Interface mutations in a minibinder against a DUF3037 domain-containing protein

The target is a bacterial DUF3037 domain-containing protein, or possibly one domain of it. Its modelled binding site combines helices and loops, with aromatic, aliphatic and charged side chains. The binding effects described here, like the structures, are computational estimates that await experimental testing.

Target sequence: MHADKLYEYAVIRLVPKPEREEFFNIGVVMFSKKEKFIRVETKICPKKFALFCPELELKEIERSLDYFKKIANGDNFASPLSHLEIPERFRWLTAVRSAIIQTSRPHPGKSADLNKTFERLFAEAVL

Starting binder sequence: NEEEEKEDIKNFVALIKFMDISDLIYLIKQYIKYIEKIKDDPEFEQKYKVLKKQLVHVIKELIKKLNQ

Predicted starting complex, target first:
């Protein structure tokens, strides 16, 4: 019985003006090919948003993140991206070069409990 | 239902608004590929209705970015 499960994760970033090289973390996306696992969560601190993104509308960013989550989860079969296999969805989400919503490079790891590890990573990076 | 479809389109438009040109081109290719893949699906007409609306929005966004 295998105790450790391989995963990759990336931190989701809000990058209001890429030329300033400033961003803050707003979420985590994690996947495990073997476990057929993908999980994404986001949270935007209103105080950080107001400071970093004075020219952006929070509602519009939240709408974009909602669709980002739907692609990750494979929801809404009307979208071709949601139809991709889990590894391909993860690779696309972590390769997207939006000016505003970006991710870190993927980071590999091992975990006995993927959801507990996700919650720890989310708390460390976002909360 | 119609309310959920309108909200999904708003969320989709918000997502593609922030994509660069290369991402938009990739997305168009995926739409064309997927439409061809599902042409014999019993639910094709319903799925195609949504995909067509989304694809039109992606093409419009690409044109907008090319004109910037």
């Amino acid at each position: 019985m295998h105790a450790d499960k391989l995963y990759e994760y990336a931190v989701i970033r809000l990058v209001p003006k890429p030329e300033r090289e400033e961003f803050f973390n707003i979420g985590v996306v994690m996947f495990s090919k073997k476990e057929k696992f993908i999980r994404v969560e986001t949270k935007i601190c209103p105080k950080k948003f107001a400071l970093f993104c004075p020219e952006l509308e929070l509602k519009e960013i939240e709408r974009s993140l909602d669709y980002f989550k739907k692609i990750a989860n494979g929801d809404n079969f009307a979208s071709p991206l949601s139809h991709l296999e889990i590894p391909e969805r993860f690779r696309w989400l972590t390769a997207v070069r939006s000016a505003i919503i970006q991710t870190s490079r993927p980071h590999p790891g091992k975990s006995a409990d993927l959801n507990k590890t996700f919650e720890r990573l989310f708390a460390e990076a976002v909360l | 239902n119609e309310e959920e479809e309108k909200e999904d389109i708003k969320n989709f438009v918000a997502l593609i608004k922030f994509m660069d040109i290369s991402d938009l081109i990739y997305l168009i290719k995926q739409y064309i590929k997927y439409i061809e893949k599902i042409k014999d699906d019993p639910e094709f007409e319903q799925k195609y209705k949504v995909l067509k609306k989304q694809l039109v929005h992606v093409i419009k966004e690409l044109i907008k970015k090319l004109n910037q």

The 68-residue binder has three helices. Helix 1 follows the target helix bearing Glu60, Arg63, Tyr67 and Lys70, helix 2 covers target Pro80, Leu81, His83 and Trp92, and helix 3 meets target Ala78. Each mutant is built on and compared with the best design so far, called the template. Residues belong to the binder unless assigned to the target.

In silico, Asp8Leu+Lys17Tyr should lower affinity for the target. In helix 1, Asp8 forms a salt bridge with target Lys70, and Lys17 another with target Glu60. The mutant cannot be placed reliably on the target. Removing both charges may be responsible, although their effects are not separated.

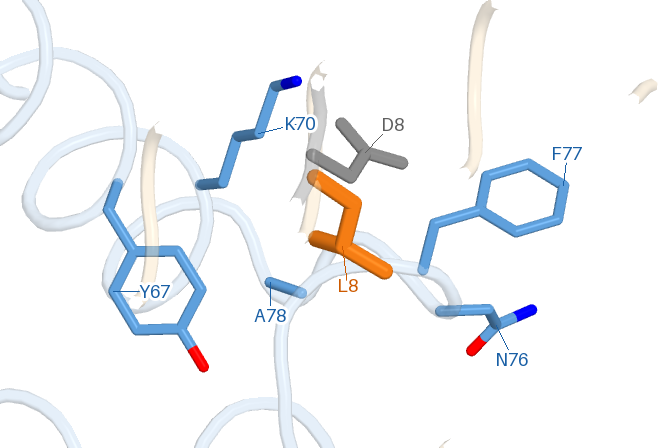
Asp8Leu near target Tyr67, Lys70 and Phe77, with the old side chain gray, the new one orange and target residues blue. Each close-up shows one of several predicted models, with close polar atoms joined by dashes; the text follows the consensus of the predictions, so the two can differ.

Introducing Tyr26Gly+Tyr34Thr sharply lowers predicted affinity. On helix 2, Tyr26 rests against target Leu81 and Trp92, while Tyr34 lies on target Pro80 and His83 and hydrogen-bonds to the target Phe77 backbone. No dependable binding mode emerges. Both replacements probably leave too little surface for packing, and glycine may also weaken the helix.

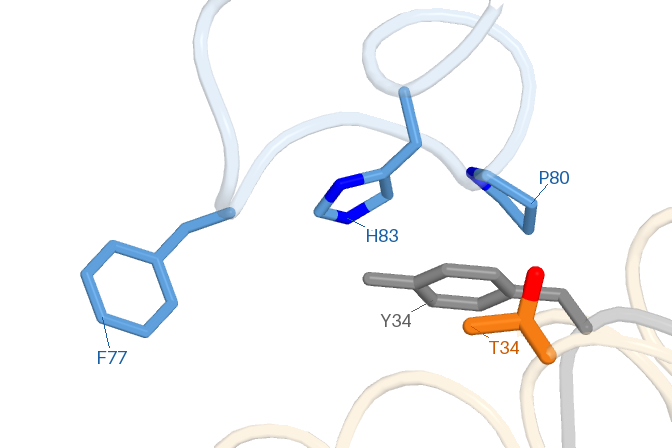
Tyr34Thr beside target Phe77, Pro80 and His83.

Under Tyr26Ile alone, computed affinity goes down. The bound arrangement is uncertain, but the result suggests that hydrophobicity is insufficient here: the shorter, branched isoleucine may not cover target Leu81 and Trp92 as the ring does.

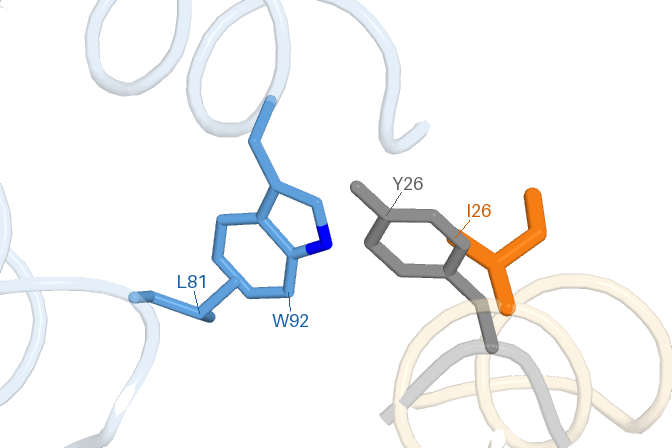
Tyr26Ile with target Leu81 and Trp92.

In terms of predicted binding, Asp8Asn+Phe12Leu is an improvement and becomes the template. Asn8 exchanges the salt bridge to target Lys70 for a hydrogen bond, adds another to the target Phe77 backbone and contacts target Ala78. Its amide can both donate and accept hydrogen bonds, which may suit these partners. Leu12, one turn along helix 1, retains the contact with target Tyr67. Elsewhere, Gln30 gains target Leu81 and Met19 loses target Trp92. Neither mutation can be credited alone.

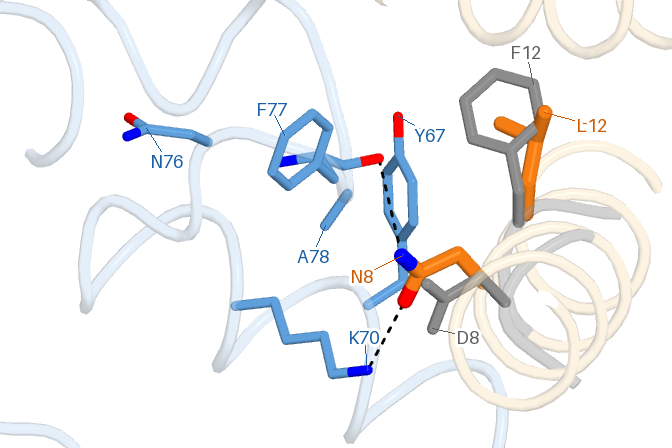
Asp8Asn+Phe12Leu with target Tyr67, Lys70, Phe77 and Ala78.

The binding prediction for Leu27Val+Tyr34Arg is a large loss. In the template, Leu27 contacts target Leu81, and Tyr34 covers target Pro80 and His83, hydrogen-bonding to the latter. The mutant has no well-defined placement. A shorter side chain and a flexible cation plausibly fit this largely nonpolar patch poorly.

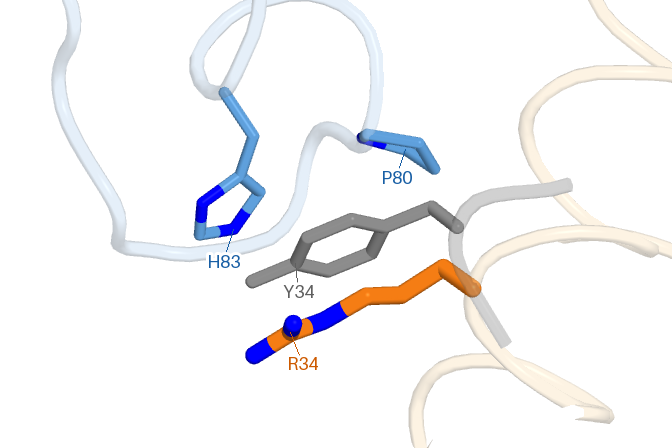
Tyr34Arg beside target Pro80 and His83.

In silico, Leu12Phe+Phe18Gln should weaken binding. The restored Phe12 still meets target Tyr67. Gln18, at the end of helix 1, hydrogen-bonds to target Ser64 but gives up the ring's packing against target Ile61 and Ile100, and Asn8 loses its hydrogen bonds to the target. Lost hydrophobic contact is a likely cost, though the reversion may contribute.

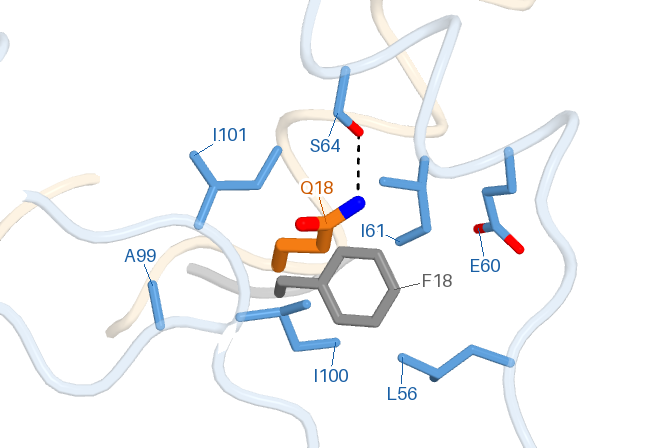
Phe18Gln among target Ile61, Ser64 and Ile100.

Introducing Met19Asn+Asp23Trp is expected to reduce affinity. Loop residue 19 shifts from grazing target Trp92 to grazing target Arg97, Ser98 and Ala99. On helix 2, Trp23 lies against target Trp92 and Arg97, whereas Asp23 only skims target Val96 and Arg97. The added packing may not compensate for removing a negative charge near that arginine, or for losing the bond from Asn8 to the target Phe77 backbone.

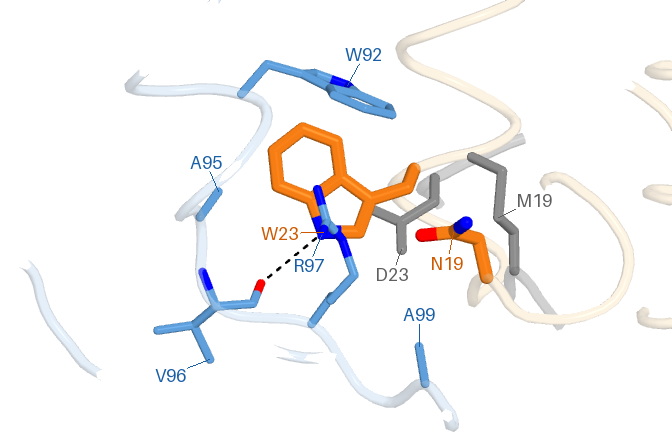
Met19Asn+Asp23Trp near target Trp92, Arg97 and Ala99.

Under Tyr26Lys+Gln54Tyr, predicted affinity falls steeply. The mutations remove the ring facing target Leu81 and Trp92 and the helix 3 amide that bonds to the target Phe77 backbone. Without a trustworthy model of this complex the cause remains open, but the result again fits a preference for tyrosine at position 26.

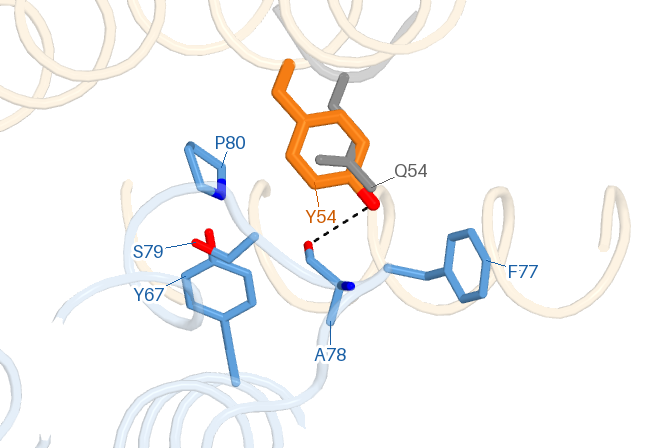
Gln54Tyr near target Phe77, Ala78 and Pro80.

In terms of modelled binding, Asp20Ala+Val50Glu is a step backward. Loop residue 20 remains at the fringe of target Arg97, while Glu50 in helix 3 reaches target Ala78, where Val50 has no consistent partner. The contacts do not readily explain the loss, although placing a carboxylate against a nonpolar residue may be costly.

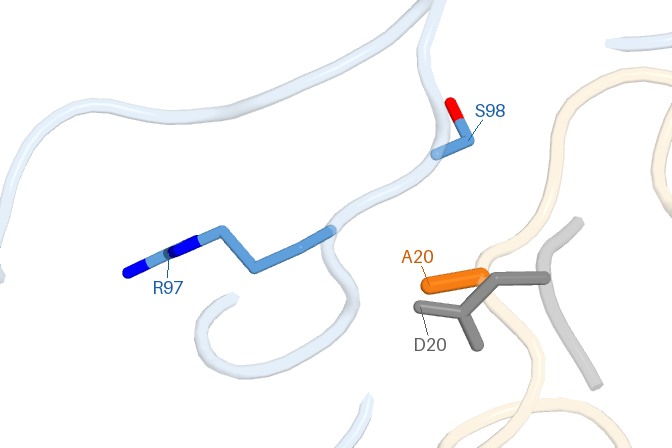
Asp20Ala beside target Arg97 and Ser98.

The computed outcome for Lys10Asp+Tyr31Glu is a loss of affinity. Lys10 lies against target Arg63 despite their like charges. Asp10 hardly reaches it, and the salt bridge from Glu7 to that arginine disappears. Glu31 still contacts target Pro80, but presumably offers a poorer surface than a ring. Any benefit of the charge reversal is insufficient in this pair.

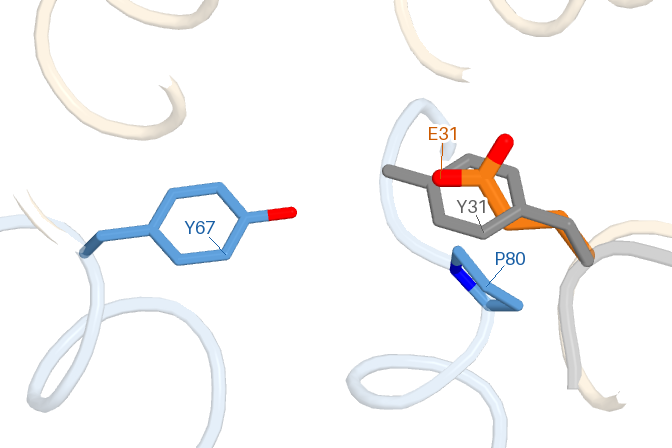
Tyr31Glu with target Tyr67 and Pro80.

In silico, Lys47Leu should raise affinity greatly, and this mutant becomes the template. Lys47 in helix 3 has no stable partner, whereas Leu47 settles against target Asn76 and Phe77. Gln46 and Val50 also gain contact with that phenylalanine. Leucine appears to organize a hydrophobic patch around the ring, outweighing the lost contact between Phe18 and target Ile61 and the lost hydrogen bond between Tyr34 and target His83.

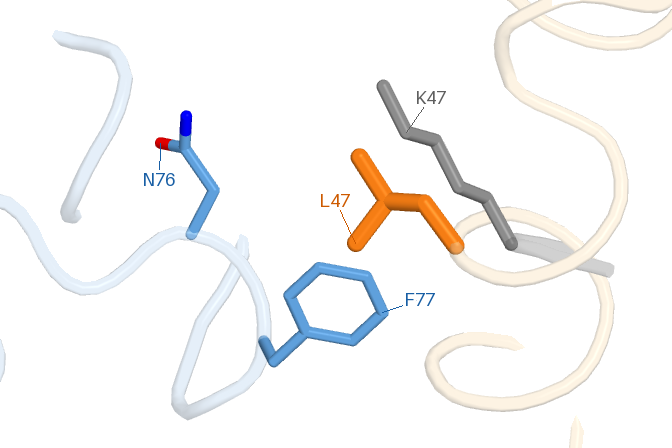
Lys47Leu beside target Asn76 and Phe77.

Introducing Glu4Phe+Tyr31Val lowers expected affinity by a wide margin. Glu4, early in helix 1, pairs with target Lys70 while lying near the like-charged target Asp75, and Tyr31 covers target Pro80. The mutant's position on the target is unresolved. Losing the salt bridge, the ring or both could account for the decline.

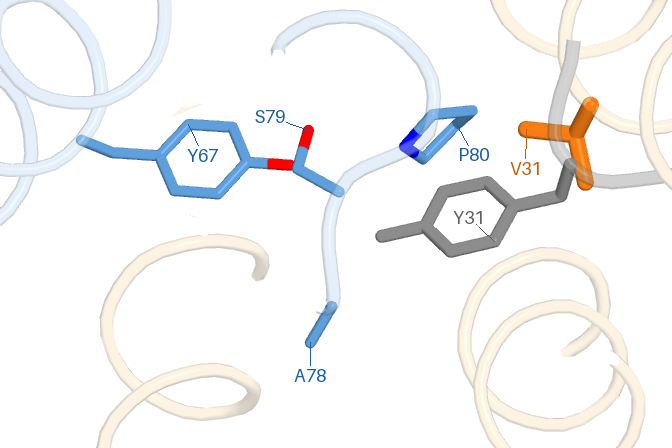
Tyr31Val near target Tyr67, Ala78 and Pro80.

Under Leu15Val+Gln46Asn, predicted affinity goes up, and both mutations enter the template. Val15 in helix 1 keeps the packing against target Ser64, Tyr67 and Phe68, though not a backbone hydrogen bond to the serine. Asn46 largely withdraws from target Phe77. Meanwhile, Phe18 regains target Ile61 and Met19 regains target Trp92. The smaller valine may let these neighbors seat better, but its contribution is not isolated.

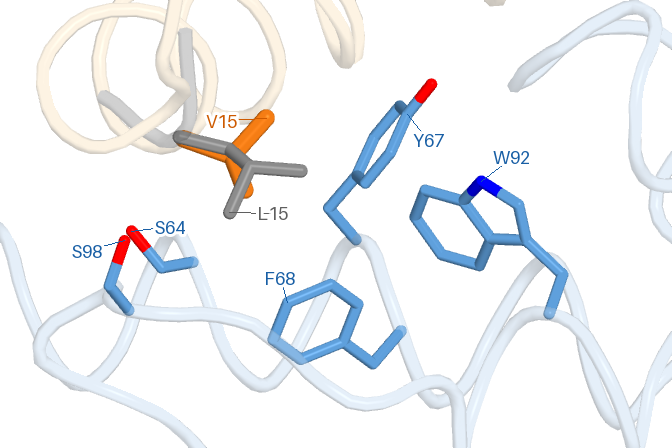
Leu15Val among target Ser64, Tyr67 and Phe68.

In terms of computed binding, Glu7Asp is neither a gain nor a loss, and the template keeps Glu7. Either acid forms the salt bridge from helix 1 to target Arg63, suggesting that this pairing tolerates a shorter side chain.

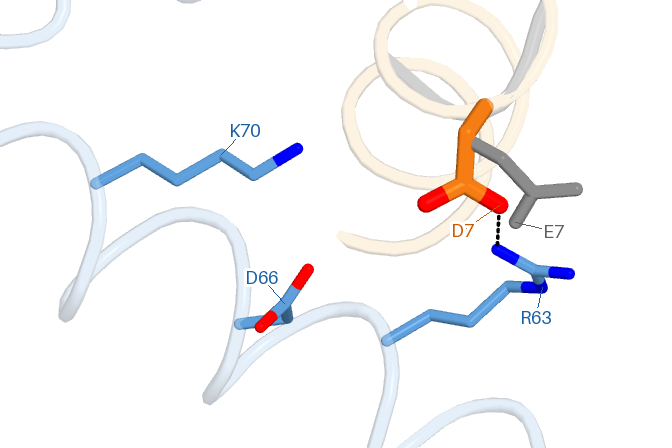
Glu7Asp with target Arg63, Asp66 and Lys70.

The binding prediction for Ala14Val+Leu47Tyr is a loss. Val14 in helix 1 keeps contact with target Glu60 and adds target Arg63. Tyr47 stays on target Phe77 but trades packing against target Asn76 for a hydrogen bond to its backbone. Glu7 loses its salt bridge to target Arg63, and Asn8 its bond to target Lys70, so the added bulk may displace helix 1 despite new contacts elsewhere.

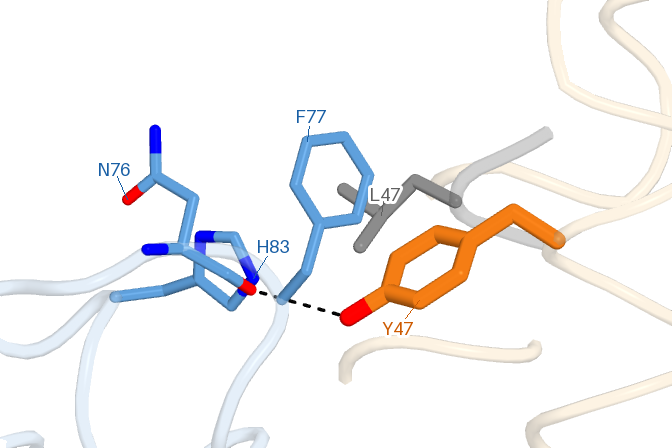
Leu47Tyr near target Asn76, Phe77 and His83.

Introducing Asn11Ser+Lys17Arg leaves predicted affinity about the same, and the template is retained. Asn11 hydrogen-bonds to target Arg63, whereas Ser11 bonds to target Asp66, and both touch target Tyr67. Arg17 preserves the salt bridge to target Glu60. Helix 1 thus seems to exchange comparable polar interactions.

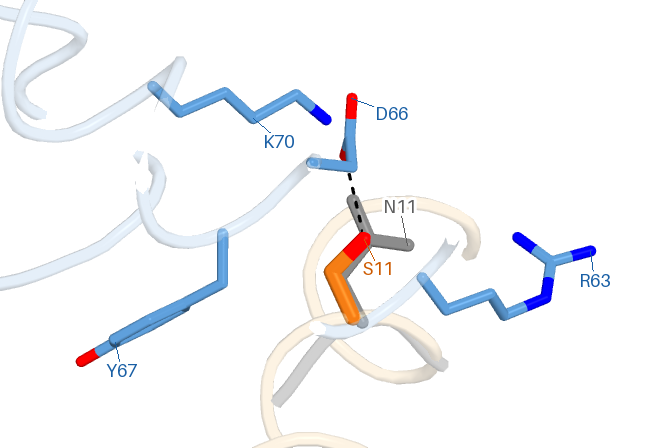
Asn11Ser with target Arg63, Asp66 and Tyr67.

The best design in the series carries Asp8Asn+Phe12Leu+Leu15Val+Gln46Asn+Lys47Leu. It is predicted to bind far better than the starting binder, and its interface is modelled with confidence.

Final binder sequence: NEEEEKENIKNLVAVIKFMDISDLIYLIKQYIKYIEKIKDDPEFENLYKVLKKQLVHVIKELIKKLNQ

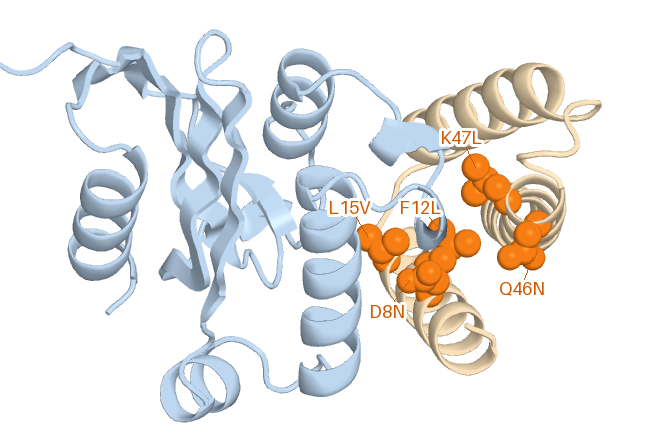
The whole final complex, with the target pale blue, the binder pale orange and side chains that differ from the start as orange spheres.

The predictions favor nonpolar contact from all three binder helices. The clearest single gain is leucine at position 47, against target Asn76 and Phe77. On helix 2, they favor tyrosine over isoleucine at 26, beside target Trp92. Paired mutations also support keeping Leu27, Tyr31 and Tyr34 over target Pro80, Leu81 and His83. Helix 1 fares best with aliphatic Leu12 and Val15 around target Tyr67, and aromatic Phe18 against target Ile61 and Ile100.

Around this core, the predictions favor polar partners: asparagine at 8 for target Lys70 and the target Phe77 backbone, glutamine at 54 for the same backbone, an acid at 7 for target Arg63, a small hydrogen-bonding residue at 11, and a base at 17 for target Glu60. They disfavor replacing the helix 2 tyrosines with small or charged residues and, less certainly, making position 18 polar, removing the charges at 4 and 17, or enlarging 14 and 47 together.